Designing a minibinder for a MIP18 family-like protein

A glutamate sits in a loop of the target, a MIP18 family-like domain-containing protein from Sulfolobales, bringing a negative charge to a site rich in aromatic side chains. Its partner here is a helical minibinder of 87 residues. All structures and binding changes below are computed predictions, not experimental observations.

The target sequence is: MNKEEWKKSIIEGLKEVYDPEIPISIVDLGLIYDLKISDDGEVYIRVGATTPACPVTEDIAYTVEQVIKERVPAKKINVDLDLETQWTPLMMTKEGREEFKRKYGYDIVQQWAETYGIELNENKS

The starting binder is: GLSDAEVRARVEELARRYAAAGGKISPRAALLLMGPELVDLSDDDIERVARAFYRAVGLDPDDLDPASIESFLAMYRRLRELRRRAQ

Co-folded model of the target and the binder:
Amino acid sequence: MNKEEWKKSIIEGLKEVYDPEIPISIVDLGLIYDLKISDDGEVYIRVGATTPACPVTEDIAYTVEQVIKERVPAKKINVDLDLETQWTPLMMTKEGREEFKRKYGYDIVQQWAETYGIELNENKS
Amino acid sequence: GLSDAEVRARVEELARRYAAAGGKISPRAALLLMGPELVDLSDDDIERVARAFYRAVGLDPDDLDPASIESFLAMYRRLRELRRRAQ
């Protein structure tokens, strides 16, 4: 079993899972906080939510589990919902940032960085 | 607190963003995405804006539950803390 190939396949599948509150994939929103694959084929994934009080948050966990089952022959899958980490738009990938600008007409990442005094790391992009 | 005109201005911006999403964004997400415009408001004023936004887009303000408001307040506290650390 090749763990890096499993990770790539899982992430590719999760790009089709959209946040019900913000219609951008959970990958591009930056909601995949951890993804670990054991030597014996157990998959652990920690995922967040844009709004922790969202009534459909458990549906996201179920969808993530089903995507992993479709992509890799996992022995066991543990989906951990992380409702303690506060999501912000600053967590989006470059692709998510661009999609947000296209859909809503402004750069929310830049707006939030300026408003909260957080410097964007342009040298690593 | 905010004047009625100030509440109305924020509600108009929220409604515009919500309409631009073509019904694909939830009312809760619209409030989250207005974070920069709401960050320095009191808890009471955030609720005034949120409830008035629900009315303006034809939703029942009572559908905005206390847990959703508390989640936004916790987010604003976290972001203000991050701002303090960066200064």

Each round makes substitutions in the current lead, the best binder so far, beginning with the starting design.

What do Arg28Ser and Ser71His do to the strength of the complex? They are predicted to weaken it. Arg28, on binder helix 2, forms a salt bridge with target Glu21, while Ser71, on helix 4, grazes target Pro52 and Ala53. The variant cannot be placed reliably, and neither substitution can be blamed alone.

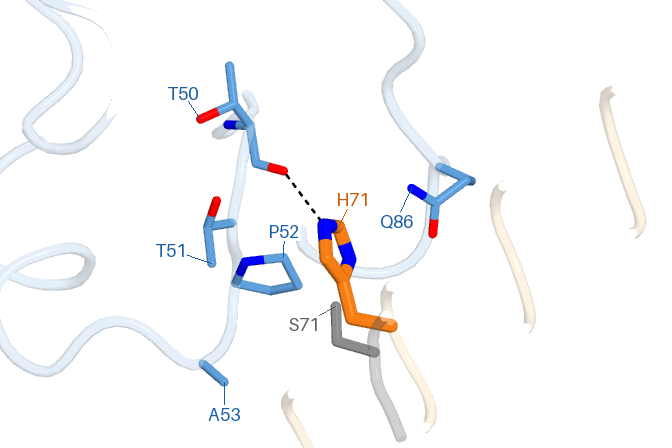
Ser71His is shown near target Pro52 and Ala53, with the old side chain gray, the new one orange and target residues blue. Each close-up shows one of several predicted models, with close polar atoms joined by dashes; a bond that most other predictions lack is treated as absent in the text.

What does Leu79Ile do to affinity for the target? It reduces predicted affinity. Leu79, on binder helix 4, rests against target Trp112 and Tyr116. Isoleucine's contacts are uncertain, but it branches closer to the backbone and may fit these rings less well.

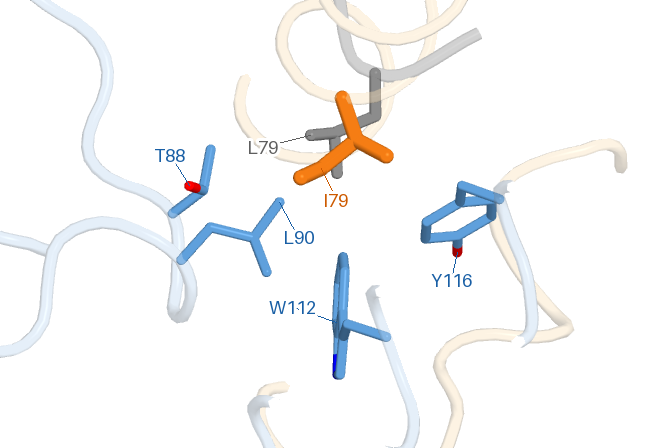
Leu79Ile is shown with target Trp112 and Tyr116.

Does Leu33Pro leave affinity intact? No, modelled affinity drops. Leu33, on binder helix 2, nestles among target Ile22, Phe100 and Ile108. No dependable arrangement emerges for the variant; proline probably distorts the helix and fills less of this hydrophobic patch.

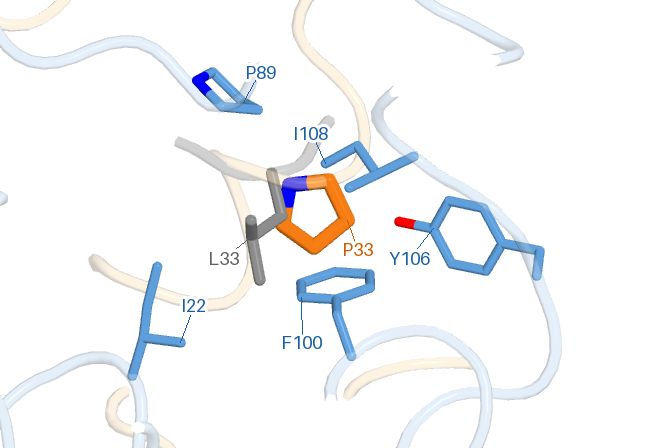
Leu33Pro is shown with target Ile22, Phe100 and Ile108.

How does Pro36Gln affect recognition of the target? Recognition is predicted to suffer. Pro36, on binder helix 2, lies against target Gln111, Trp112 and Thr115. Glutamine's position is unresolved, but a compact ring may suit this surface better than a flexible polar chain.

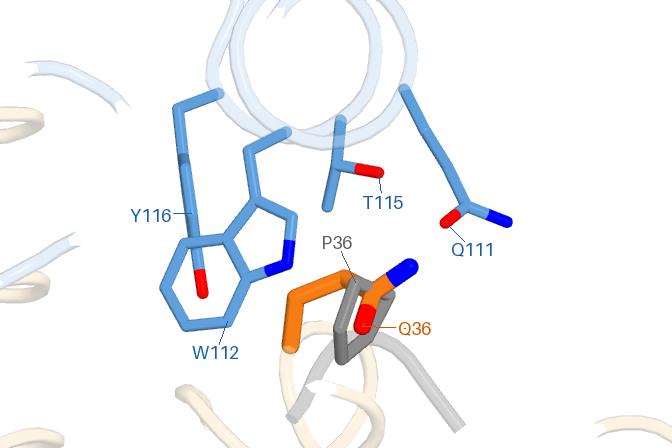
Pro36Gln is shown with target Gln111, Trp112 and Thr115.

What does Arg28Thr do to the strength of the complex? Nothing notable is predicted, so the current lead stays. Threonine only brushes target Glu21 and Thr51. The salt bridge disappears, and binder Ser26 loses its backbone hydrogen bond and packing with Glu21. The charge pair thus appears dispensable, perhaps because water competes for both charges.

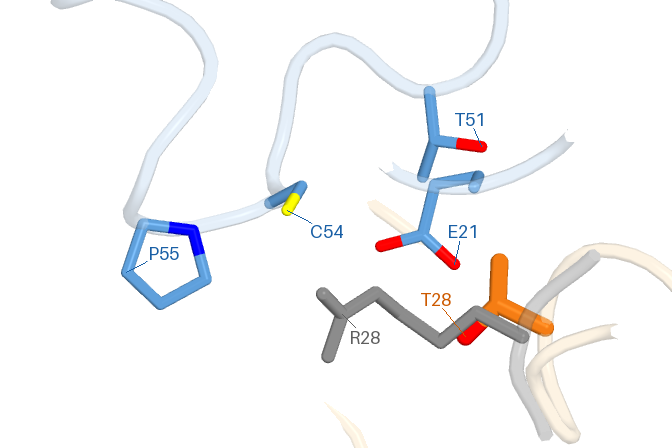
Arg28Thr is shown with target Glu21 and Thr51.

What happens to affinity with Arg28Glu? Computed affinity falls. An acid replaces the salt-bridge partner of target Glu21, and the variant has no trustworthy placement. Since neutral threonine is tolerated, repulsion between like charges is a likelier cause than the missing bridge.

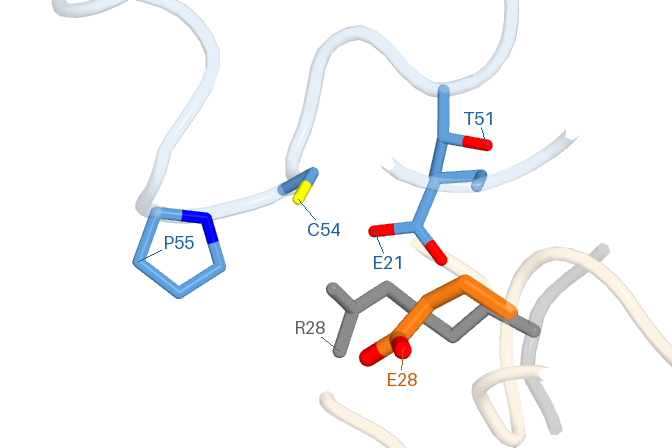
Arg28Glu is shown with target Glu21 and Thr51.

Does Gly35Ile preserve affinity? No, affinity is expected to drop. The backbone of Gly35, on binder helix 2, hydrogen-bonds to target Tyr116. A bulky side chain may obstruct this close approach, although the new geometry is uncertain. The starting design remains the current lead.

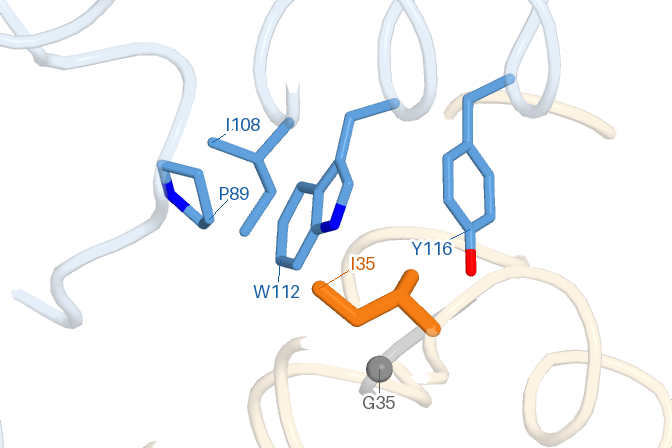
Gly35Ile is shown with target Trp112 and Tyr116.

What is the effect of Arg10Leu and Met75Gln on recognition? Predicted recognition improves greatly, and both enter the current lead. Position 10, on binder helix 1, makes no lasting target contact before or after. On helix 4, Met75 leans on target Gln86; glutamine keeps that contact, adds target Pro52 and hydrogen-bonds to the backbone of target Thr50.

Elsewhere, binder Leu33 gains contact with target Trp87 and a backbone hydrogen bond to Trp112, while binder Gly35 loses its bond to target Tyr116. An amide satisfying a backbone group plausibly explains the gain, but a contribution from Leu10 cannot be excluded.

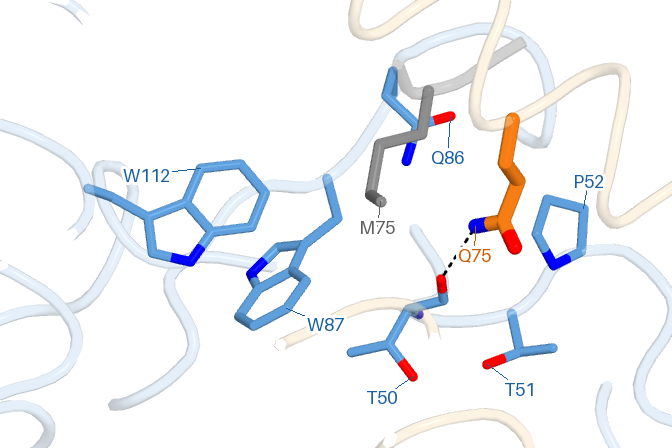
Met75Gln is shown with target Thr50, Pro52 and Gln86.

What do Lys24Tyr and Leu82Asn do to the strength of the complex? They weaken it sharply in the prediction. Lys24, in a binder loop, skims target Glu21, Pro23 and Tyr104, and Leu82, on helix 4, meets target Gln86. Asparagine may sacrifice packing and helix stability, but without a reliable structure or separate tests the cause stays open.

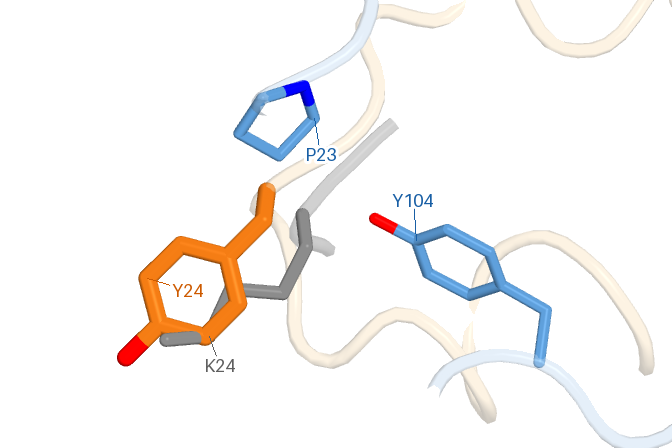
Lys24Tyr is shown with target Pro23 and Tyr104.

What do Arg28Pro, Val39Ile and Gln75Phe do to affinity? They greatly reduce predicted affinity. In the current lead, Arg28 pairs with target Glu21, Val39 grazes target Tyr116, and Gln75 bonds to target Thr50. The new contacts are unclear. Proline may disturb helix 2, and phenylalanine cannot supply glutamine's hydrogen bond, so several causes are possible.

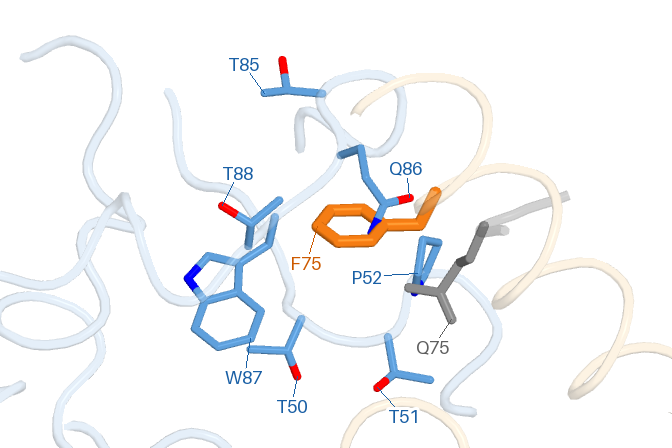
Gln75Phe, laid onto the earlier design's pose, is shown with target Thr50, Pro52 and Gln86.

Does Leu32Phe leave affinity intact? Yes, computed affinity is about the same, and the substitution is not kept. Leu32, on binder helix 2, touches target Trp87, and phenylalanine also reaches Gln86 and Trp112. Meanwhile, binder Leu79 loses contact with target Gln86, which may offset the broader packing.

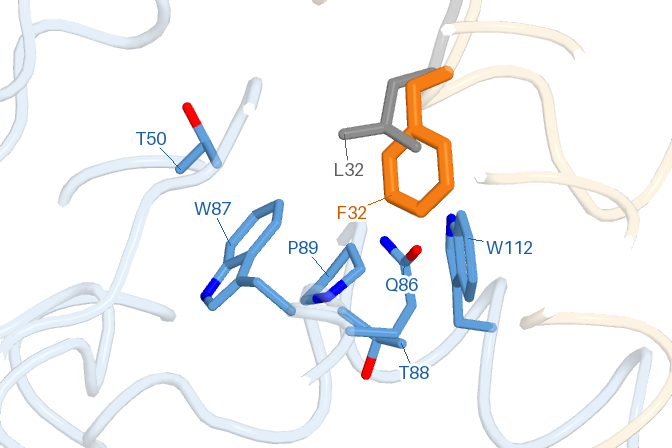
Leu32Phe is shown with target Gln86, Trp87 and Trp112.

How do Ala21Ser, Ala30Val and Leu32Phe affect recognition? Modelled recognition improves, and all three join the current lead. Position 21, on binder helix 1, meets target Tyr104 either way, while position 30, on helix 2, has no persistent target contact. Phe32 again spans target Gln86, Trp87 and Trp112, and binder Arg28 adds packing against target Glu21. Since Leu32Phe alone changes little, one or both companions probably matter, perhaps by adjusting how the helices sit.

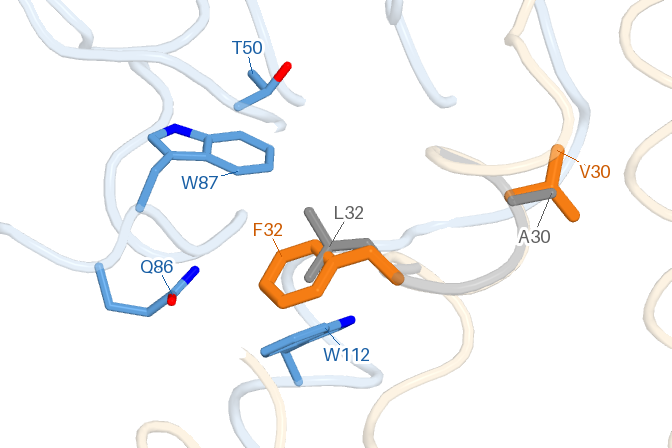
Leu32Phe and Ala30Val are shown with target Gln86, Trp87 and Trp112.

What does Ala74Glu do to the strength of the complex? It is predicted to strengthen it, and is carried forward. Neither side chain at this site on binder helix 4 steadily touches the target. Binder Leu33 gains contact with target Pro89, while binder Glu37 loses a hydrogen bond to target Gln111. These shifts do not clearly explain the gain.

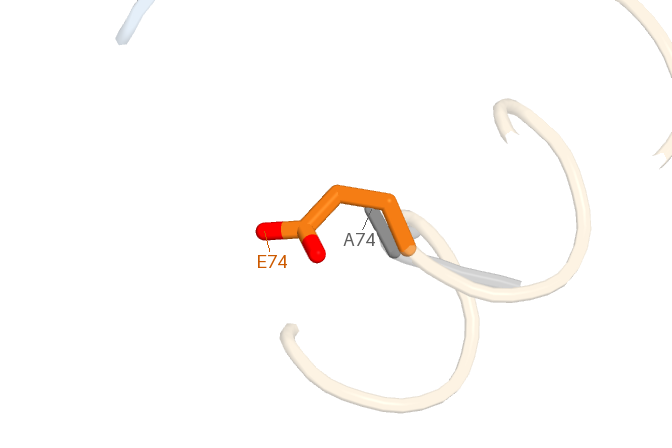
Ala74Glu is shown with no target residue close enough to be drawn.

What happens to affinity with Gln75Tyr? Predicted affinity falls steeply. Tyrosine lies against target Gln86 and Trp112 but gives up the Thr50 backbone bond and the Pro52 contact. Binder Phe32 also loses touch with target Trp112. The large ring seems both to remove a polar anchor and to compete with its neighbour.

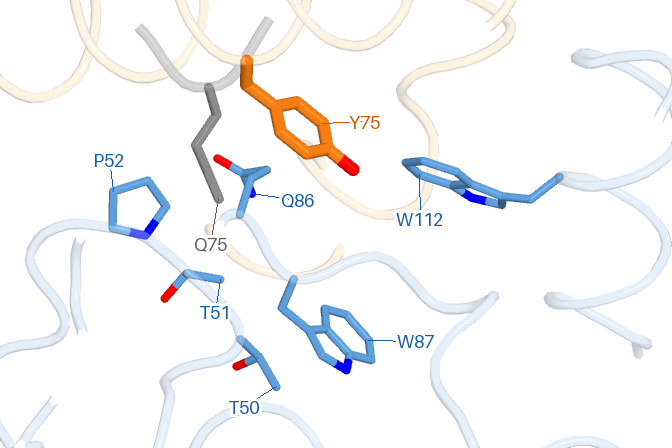
Gln75Tyr is shown with target Thr50, Gln86 and Trp112.

Do Ile25Arg, Phe32Gln and Arg78Ser preserve affinity? No, modelled affinity drops heavily. Binder loop residue Ile25 sits against target Phe100 and Tyr104, Phe32 covers target Trp87 and Trp112, and Arg78, on helix 4, hydrogen-bonds to the backbone of target Leu83. The variant's placement is unreliable. Making two hydrophobic contacts polar while shortening a hydrogen-bond donor could hurt in any of these places.

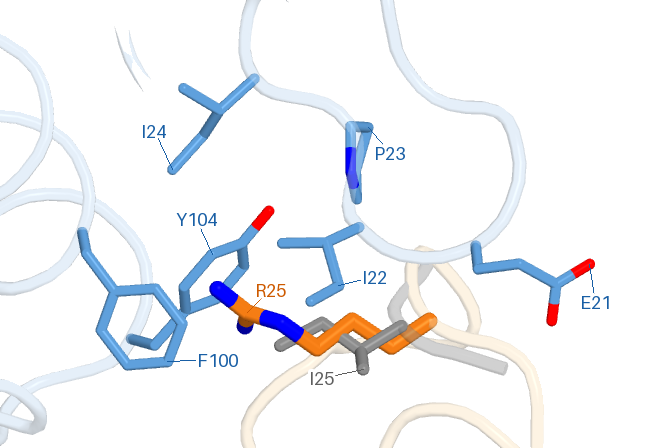
Ile25Arg, laid onto the earlier design's pose, is shown with target Ile22, Phe100 and Tyr104.

What is the effect of Ala20Gln, Lys24Ile and Leu79Met on recognition? Recognition is predicted to suffer badly. Binder positions 20 and 24 previously only skim the target; now Gln20 bonds to the backbone of target Tyr104 and Ile24 rests on target Pro23. Met79 keeps target Trp112 and adds packing and a backbone hydrogen bond with Tyr116. However, binder Gln75 loses its bond to target Thr50, and binder Arg28 and Leu33 lose packing against target Glu21 and Pro89, respectively. Those losses may outweigh the local gains.

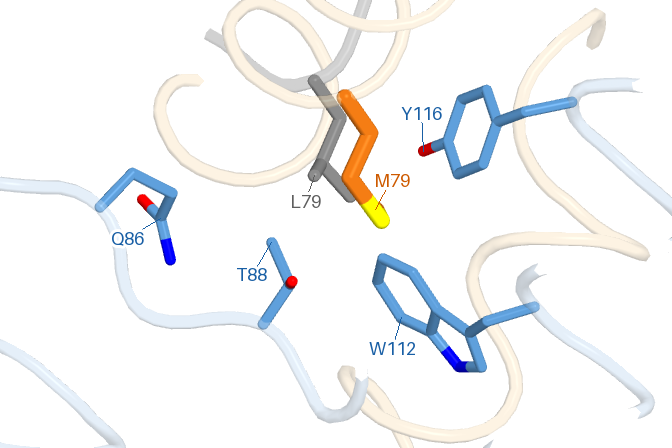
Leu79Met is shown with target Trp112 and Tyr116.

What does Arg17Ser do to the strength of the complex? It weakens the modelled complex. Arg17, on binder helix 1, lies along target Tyr106 and hydrogen-bonds to Gln111, whereas serine only bonds to Tyr106. Binder Gln75 also loses its bond to target Thr50, and Leu33 its contact with target Pro89, suggesting that arginine's reach helps seat the binder.

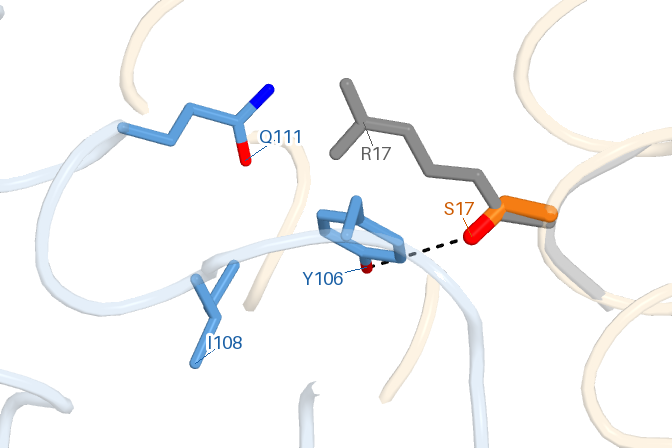
Arg17Ser is shown with target Tyr106, Ile108 and Gln111.

What do Ser21Ala and Phe32Leu do to affinity? They greatly reduce computed affinity. Ala21 still meets target Tyr104, but Leu32 retains only target Trp87, giving up Gln86 and Trp112. The bond to target Thr50 and the packing against Pro89 vanish again. Phenylalanine may matter more now that binder Val30 and Glu74 are present, although the two reversions are not separated.

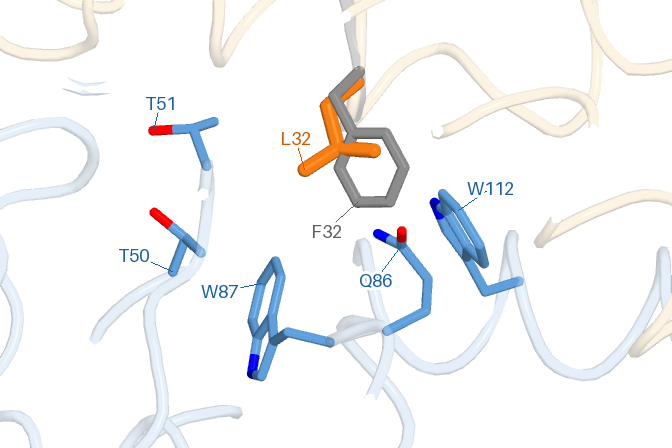
Phe32Leu is shown with target Gln86, Trp87 and Trp112.

The best design overall carries Arg10Leu, Ala21Ser, Ala30Val, Leu32Phe, Ala74Glu and Met75Gln. It is predicted to bind far better than the start, and its interface is modelled with confidence.

Its sequence is: GLSDAEVRALVEELARRYAASGGKISPRAVLFLMGPELVDLSDDDIERVARAFYRAVGLDPDDLDPASIESFLEQYRRLRELRRRAQ

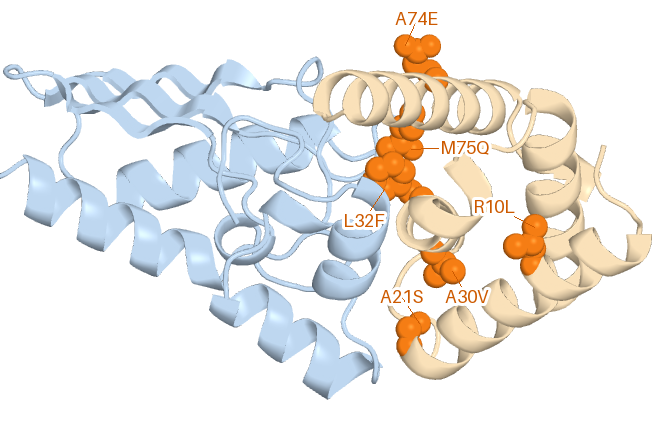
The whole final complex is shown with the target pale blue, the binder pale orange and side chains that differ from the start as orange spheres.

Against this target, the predictions favor a hydrophobic face on binder helix 2: leucine at 33 for the patch around target Ile22, Phe100 and Ile108, compact residues at 35 and 36, and phenylalanine at 32 across target Trp87 and Trp112, accompanied by binder Ser21 and Val30. On helix 4, they favor glutamine at 75 to reach the target's Thr50 backbone, leucine at 79 against target Trp112 and, for unclear reasons, glutamate at 74. Arginine at 17 is preferred to serine beside target Tyr106. Binder Ile25, Arg78 and Leu82 add contacts whose individual worth is untested.

The predictions disfavor aromatic rings at binder position 75, proline at 33, bulk at 35 and a negative charge at 28, where arginine or threonine can face target Glu21. They also suggest that new contacts are a poor trade when they unseat existing ones, particularly the hydrogen bond to target Thr50.